Q: The target is a bacterial DUF559 domain-containing protein: MRRLIPYRRDLKERAQELRKNMTLAELTLWDKIRRKATGAEFHRQVPLLDYIVDFYCHEIGLAIELDGSIHENQIIEDGLRQGRLEEKGVHFLRFTNEEVFKDIDAVIIAIEDRIEECL

The starting minibinder is: DEDDEENDPRDRLNFQFFKMFMSAVKQILKKDPSKETEDKAFGYFQRLGAAFQAGDPEEAMALIQDMYDNLLAQ

A model of the two together, with the target as the first chain:
């Protein structure tokens, strides 16, 4: 089991709020990856350090993020956030809302390929 | 964690709207798979997502009805 990444405790309530107000793109992806459909166990709106990631698999340290997510959309802060999490062993996949809507099958294949690379 | 998604009434409602929307999109694109129609449906997809973020079920339903009227019922 991978070592858990600590997180700011006040993020728990915000993560719960985000799960109640997921975007349509987040719902589209979650519908396809929930319940270990990819072979890896993903969770939604996961606090890590000072941040919340859209989807995260603890076992392989894989974060999946969608553009236009409400949690962090500023380019500079987003780069610093990703860098800090990568220092803790987090790997990132990013998709646009358009990719999720128009090419969900390709998105799933890319996720499955990345999961295999992390095994 | 996986169980949390189905315990909240708002999450259930948004999931129902999502299923209605995607079913309509499938019918729309089966009838007219053009890039123009796909782009129009994506516009509704983005707007519906914003309605979910705002917790506005009346707007969500209105968007689904508007898409149906403009892209499917023709």

A: All structures and outcomes discussed here are computed predictions about the interface, not measurements.

Q: The binder's Asp39, in helix 2, forms a salt bridge with target Lys102 but lies near the like-charged Glu98. Would you expect Asp39Tyr to help engagement?

A: No, it is predicted to hinder engagement. The mutant cannot be placed reliably on the target, so its contacts are unknown. The salt bridge probably outweighs any repulsion.

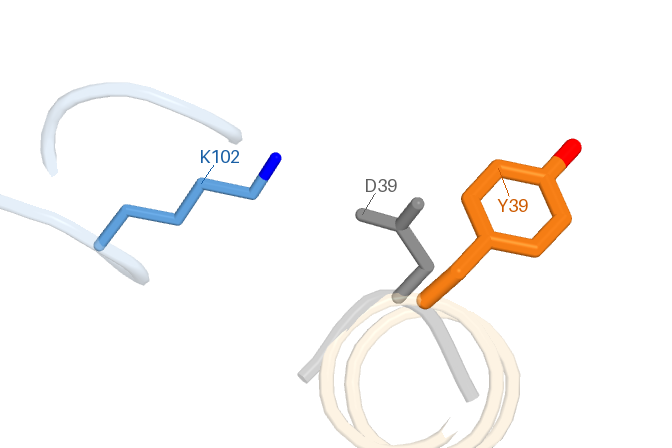
Asp39Tyr beside target Lys102, with the old side chain gray, the new one orange and target residues blue. Only one of the repeated predictions is pictured each time, with dashes for its possible hydrogen bonds; some don't hold up in repeat predictions, and the text doesn't count them.

Q: Phe18, in binder helix 1, rests against target Leu24, Leu27, Thr28 and Asp31. Is Phe18Met expected to increase affinity?

A: Yes, a large increase is expected, and this mutant becomes the current lead. Methionine keeps those contacts except Thr28, while binder Gln53 loses its hydrogen bond to the target's Asn21 backbone. A flexible hydrophobic chain may fit these leucines better than a rigid ring.

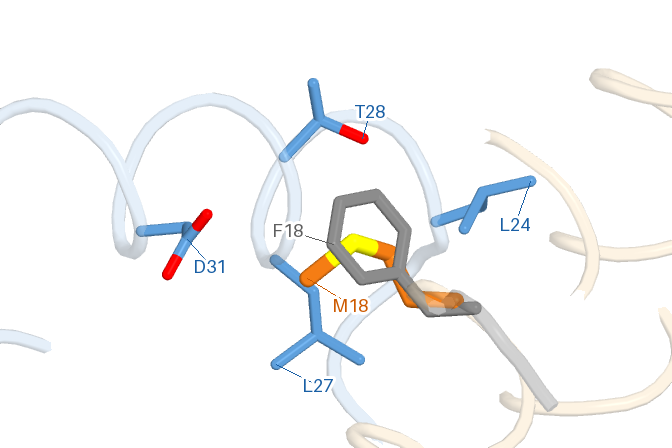
Phe18Met with target Leu24, Leu27, Thr28 and Asp31.

Q: With Met18 against target Leu24, Leu27 and Asp31, does Met18Trp reduce binding?

A: Yes, it reduces predicted binding. Tryptophan keeps those neighbours and hydrogen-bonds to target Thr28, but binder Arg10 loses its bond to target Asn21, and binder Phe15 leaves target Arg34. Again, a ring seems too bulky here.

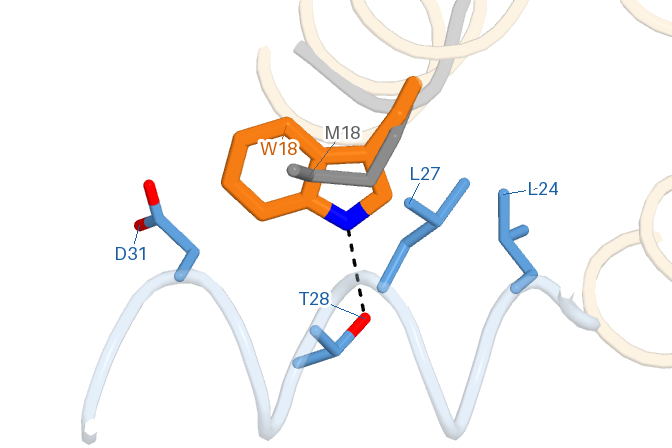
Met18Trp with target Leu24, Leu27, Thr28 and Asp31.

Q: The binder's Val25, in helix 1, touches target Phe101. Assume Val25Met is introduced. Is binding predicted to drop?

A: No, it's predicted to stay level. Methionine meets the same ring, apparently adding nothing with its extra length, so valine stays.

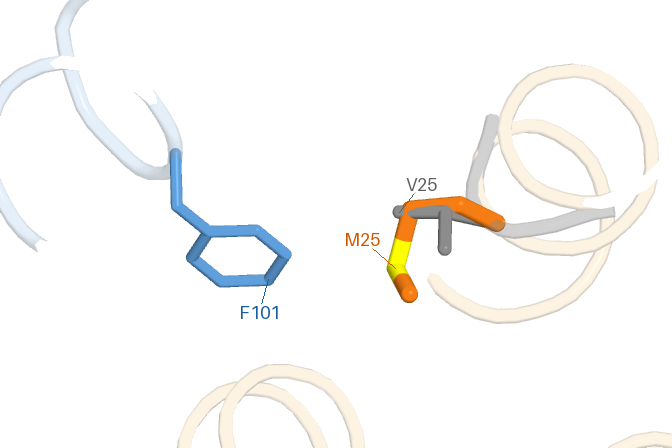
Val25Met beside target Phe101.

Q: Phe52, in binder helix 2, covers target Leu24 and Leu27. Is Phe52Trp affinity-enhancing, affinity-reducing or affinity-neutral?

A: Affinity-reducing, as modelled. Tryptophan finds no stable contact, and binder Leu48 also loses target Leu24. The larger ring probably fits poorly, and new contacts from the binder's N-terminal loop to target His43 and Arg35 do not compensate.

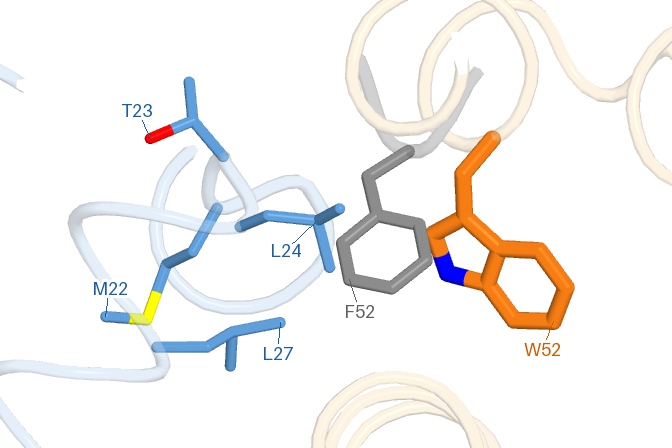
Phe52Trp with target Met22, Thr23, Leu24 and Leu27.

Q: Phe15, in binder helix 1, lies against target Leu27, Asp31 and Arg34. How does Phe15Glu change predicted affinity?

A: Predicted affinity falls sharply. Glutamate forms a salt bridge with Arg34, but the ring's packing disappears, and binder Ala41 loses target Phe101. One charge pair apparently cannot replace that packing, especially near the target's acidic Asp31.

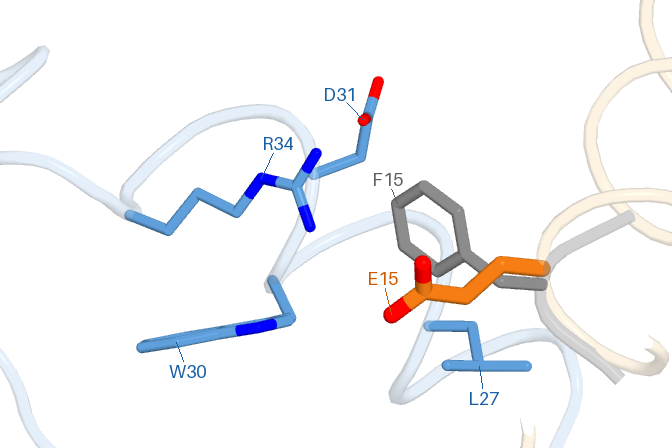
Phe15Glu with target Leu27, Trp30, Asp31 and Arg34.

Q: Back at binder Val25, against target Phe101, would you expect Val25Phe to help?

A: No, it is expected to hinder engagement severely. The new ring still touches Phe101, but binder Ala41 no longer does. Since flexible methionine is tolerated, rigid bulk is the likely problem.

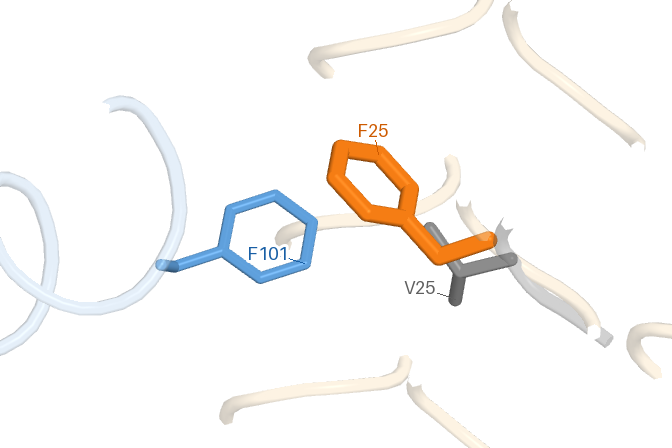
Val25Phe beside target Phe101.

Q: Gly49, in binder helix 2, grazes target Thr23 and Leu24. Is Gly49Ala expected to increase affinity?

A: No, a decrease is expected. Alanine brushes only Leu24. Binder Met22 gains contact with target Phe101, but binder Gln53 loses target Thr23. Even a methyl group may disturb the helix's close approach.

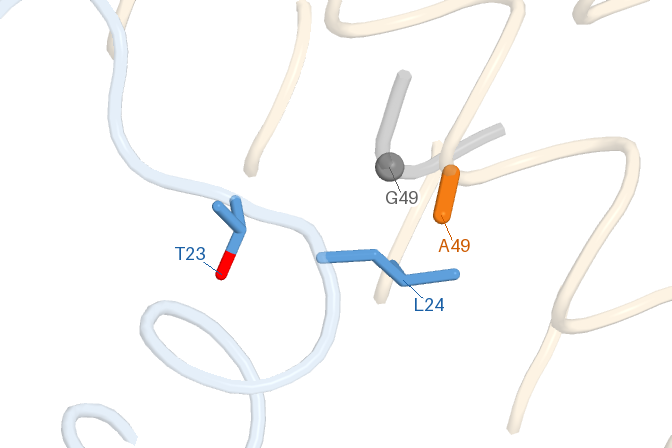
Gly49Ala with target Thr23 and Leu24.

Q: Leu29, in binder helix 1, has no consistent target contact. Does Leu29Arg reduce binding?

A: No, it increases predicted binding, and joins Met18 in the current lead. Arginine hydrogen-bonds to the backbone of target Phe101, and binder Met22 settles against that same residue. Its long, polar side chain plausibly reaches a partner that leucine cannot use.

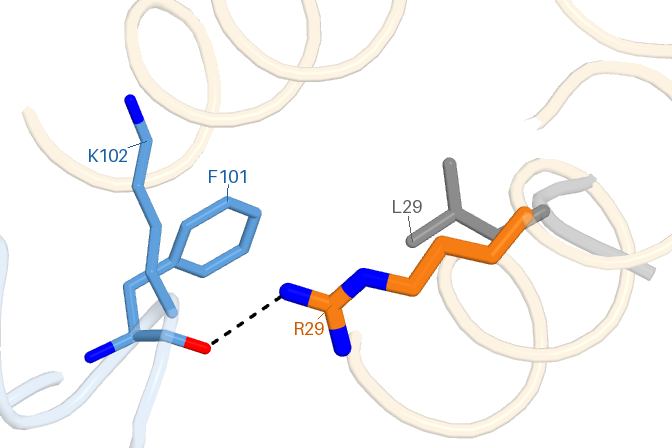
Leu29Arg with target Phe101 and Lys102.

Q: Phe21, in binder helix 1, contacts target Leu24. Assume Phe21Pro is introduced. Is binding predicted to drop?

A: Yes, it's predicted to drop steeply, and no dependable bound arrangement emerges. Proline removes the ring and cannot donate a backbone hydrogen bond, so it probably distorts the helix.

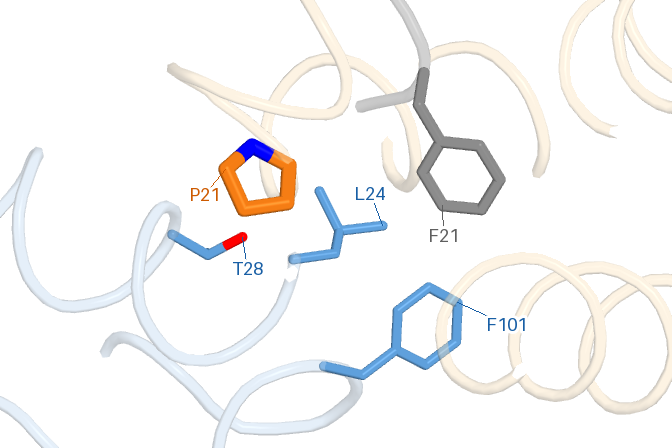
Phe21Pro overlaid on the earlier design's pose, with target Leu24, Thr28 and Phe101.

Q: Glu2, in the binder's N-terminal loop, just brushes target His43. How would you categorise Glu2Asp?

A: Affinity-neutral in the prediction, so it is not kept. The shorter aspartate has no lasting contact, suggesting that the original touch matters little.

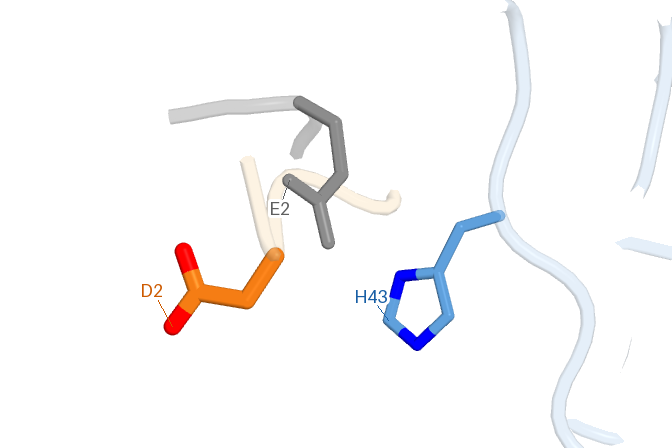
Glu2Asp and target His43, with the old binder overlaid on the new pose.

Q: Glu2Asn removes the charge from that same glancing contact. Describe the change in predicted affinity.

A: Predicted affinity holds steady, and Glu2 stays. Asparagine finds no regular partner. Binder Asp4 now touches target Trp30, while binder Glu5 loses a salt bridge to target Arg34. The loop seems to rearrange at little cost.

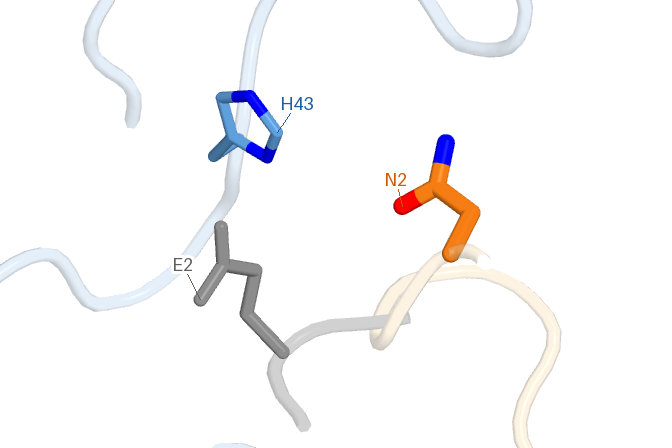
Glu2Asn and target His43, with the old binder overlaid on the new pose.

Q: Glu38, in binder helix 2, leans on target Lys102. Would you expect Glu38Asp to help?

A: No, modelled engagement seems unaffected, so glutamate remains. Aspartate only skims target Phe101 and Lys102. With the negative charge preserved, close packing here appears dispensable.

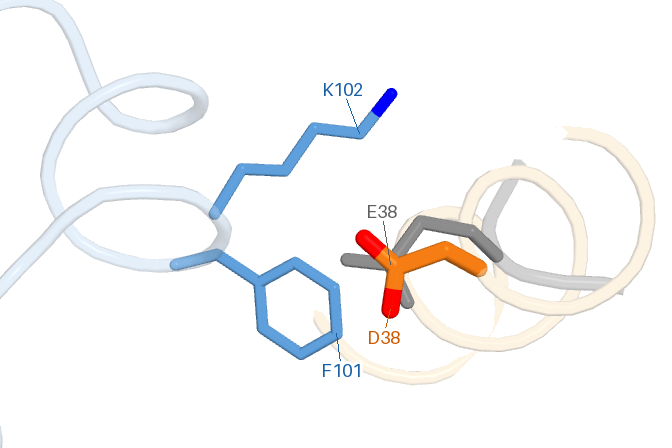
Glu38Asp with target Phe101 and Lys102.

Q: Asp11, in binder helix 1, forms a salt bridge with target Arg44. Is Asp11Tyr expected to increase affinity?

A: Yes, a large increase is expected, and the edit enters the current lead. Tyrosine gives up the bridge but nestles against target Lys20, Met22, Leu27 and Trp30. It hydrogen-bonds to Trp30, and its backbone bonds to that of Lys20. Binder Glu5 switches its salt bridge from target Arg34 to Arg19, while binder Phe21 and Phe42 lose target Leu24 and Asn97, respectively. The gain likely comes from covering a largely nonpolar patch with a residue that also makes hydrogen bonds.

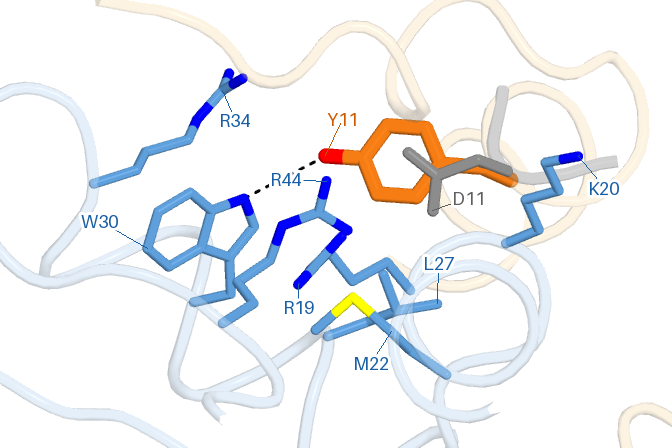
Asp11Tyr with target Arg19, Lys20, Met22, Leu27, Trp30, Arg34 and Arg44.

Q: Lys19, in binder helix 1, lies against target Asp31 and forms a salt bridge with it. Does Lys19Arg reduce binding?

A: No, predicted binding holds, and lysine stays. Arginine keeps the bridge, though it packs less closely and approaches the target's positive Arg34. Either basic residue seems adequate.

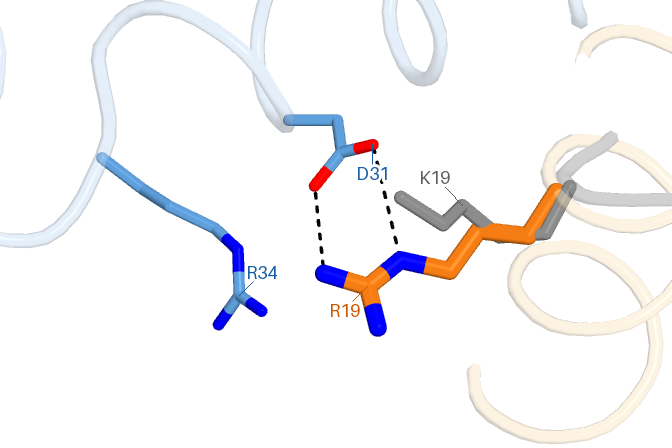
Lys19Arg with target Asp31 and Arg34.

Q: The binder's terminal Asp1 has no persistent target contact. Assume Asp1Asn is introduced. Is binding predicted to drop?

A: No, it's predicted to stay level, leaving the current lead unchanged. Asparagine is equally unengaged, so this charge probably contributes little.

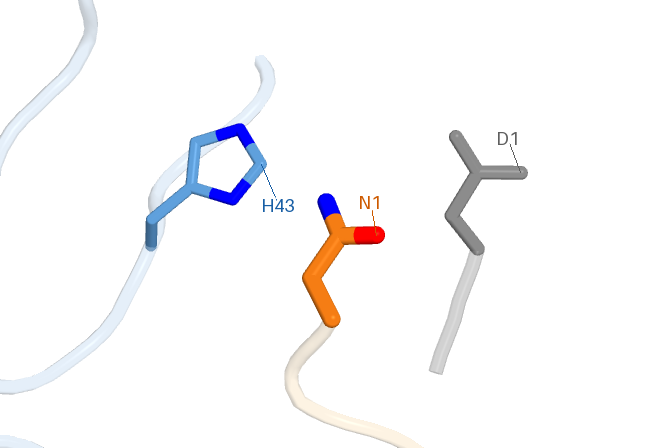
Asp1Asn and target His43, with the old binder overlaid on the new pose.

Q: Glu6, in the binder's loop, lightly touches target Trp30 and Arg44. Categorise Glu6Val.

A: Affinity-neutral as computed, and not carried forward. Valine makes no stable contact, perhaps because the loop does not hold it against the target.

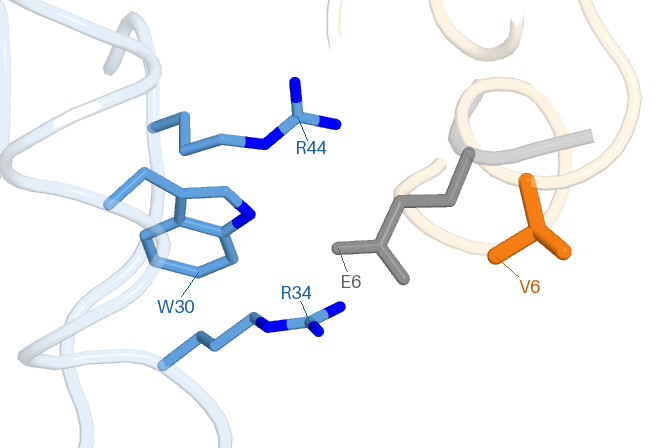
Glu6Val with target Trp30, Arg34 and Arg44.

Q: Which design ranks best overall?

A: The one combining Phe18Met, Leu29Arg and Asp11Tyr, predicted to bind far better than the start: DEDDEENDPRYRLNFQFMKMFMSAVKQIRKKDPSKETEDKAFGYFQRLGAAFQAGDPEEAMALIQDMYDNLLAQ

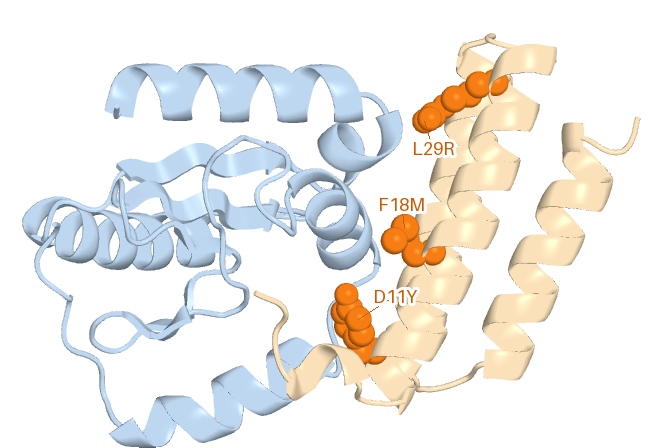
The whole final complex, with the target pale blue, the binder pale orange and side chains that differ from the start as orange spheres.

Q: What does this target want from a binder?

A: The predictions favor well-fitted hydrophobic cover on two target patches. Around Leu24, Leu27 and Trp30, they favor a binder with tyrosine at 11, flexible methionine at 18, phenylalanine at 15 and 52, and glycine at 49. Around target Phe101, they favor valine or methionine at binder position 25 and arginine at 29 to reach the backbone. Binder Phe45 spans both patches, though no edit tests it. Charge pairs flank this packing: a basic binder residue at 19 for target Asp31, and aspartate at 39 for target Lys102.

The predictions disfavor rings at binder positions 18 and 25, extra bulk at 49 and 52, glutamate at 15, tyrosine at 39 and proline in place of helical Phe21. The loop edits at 1, 2 and 6 make little predicted difference.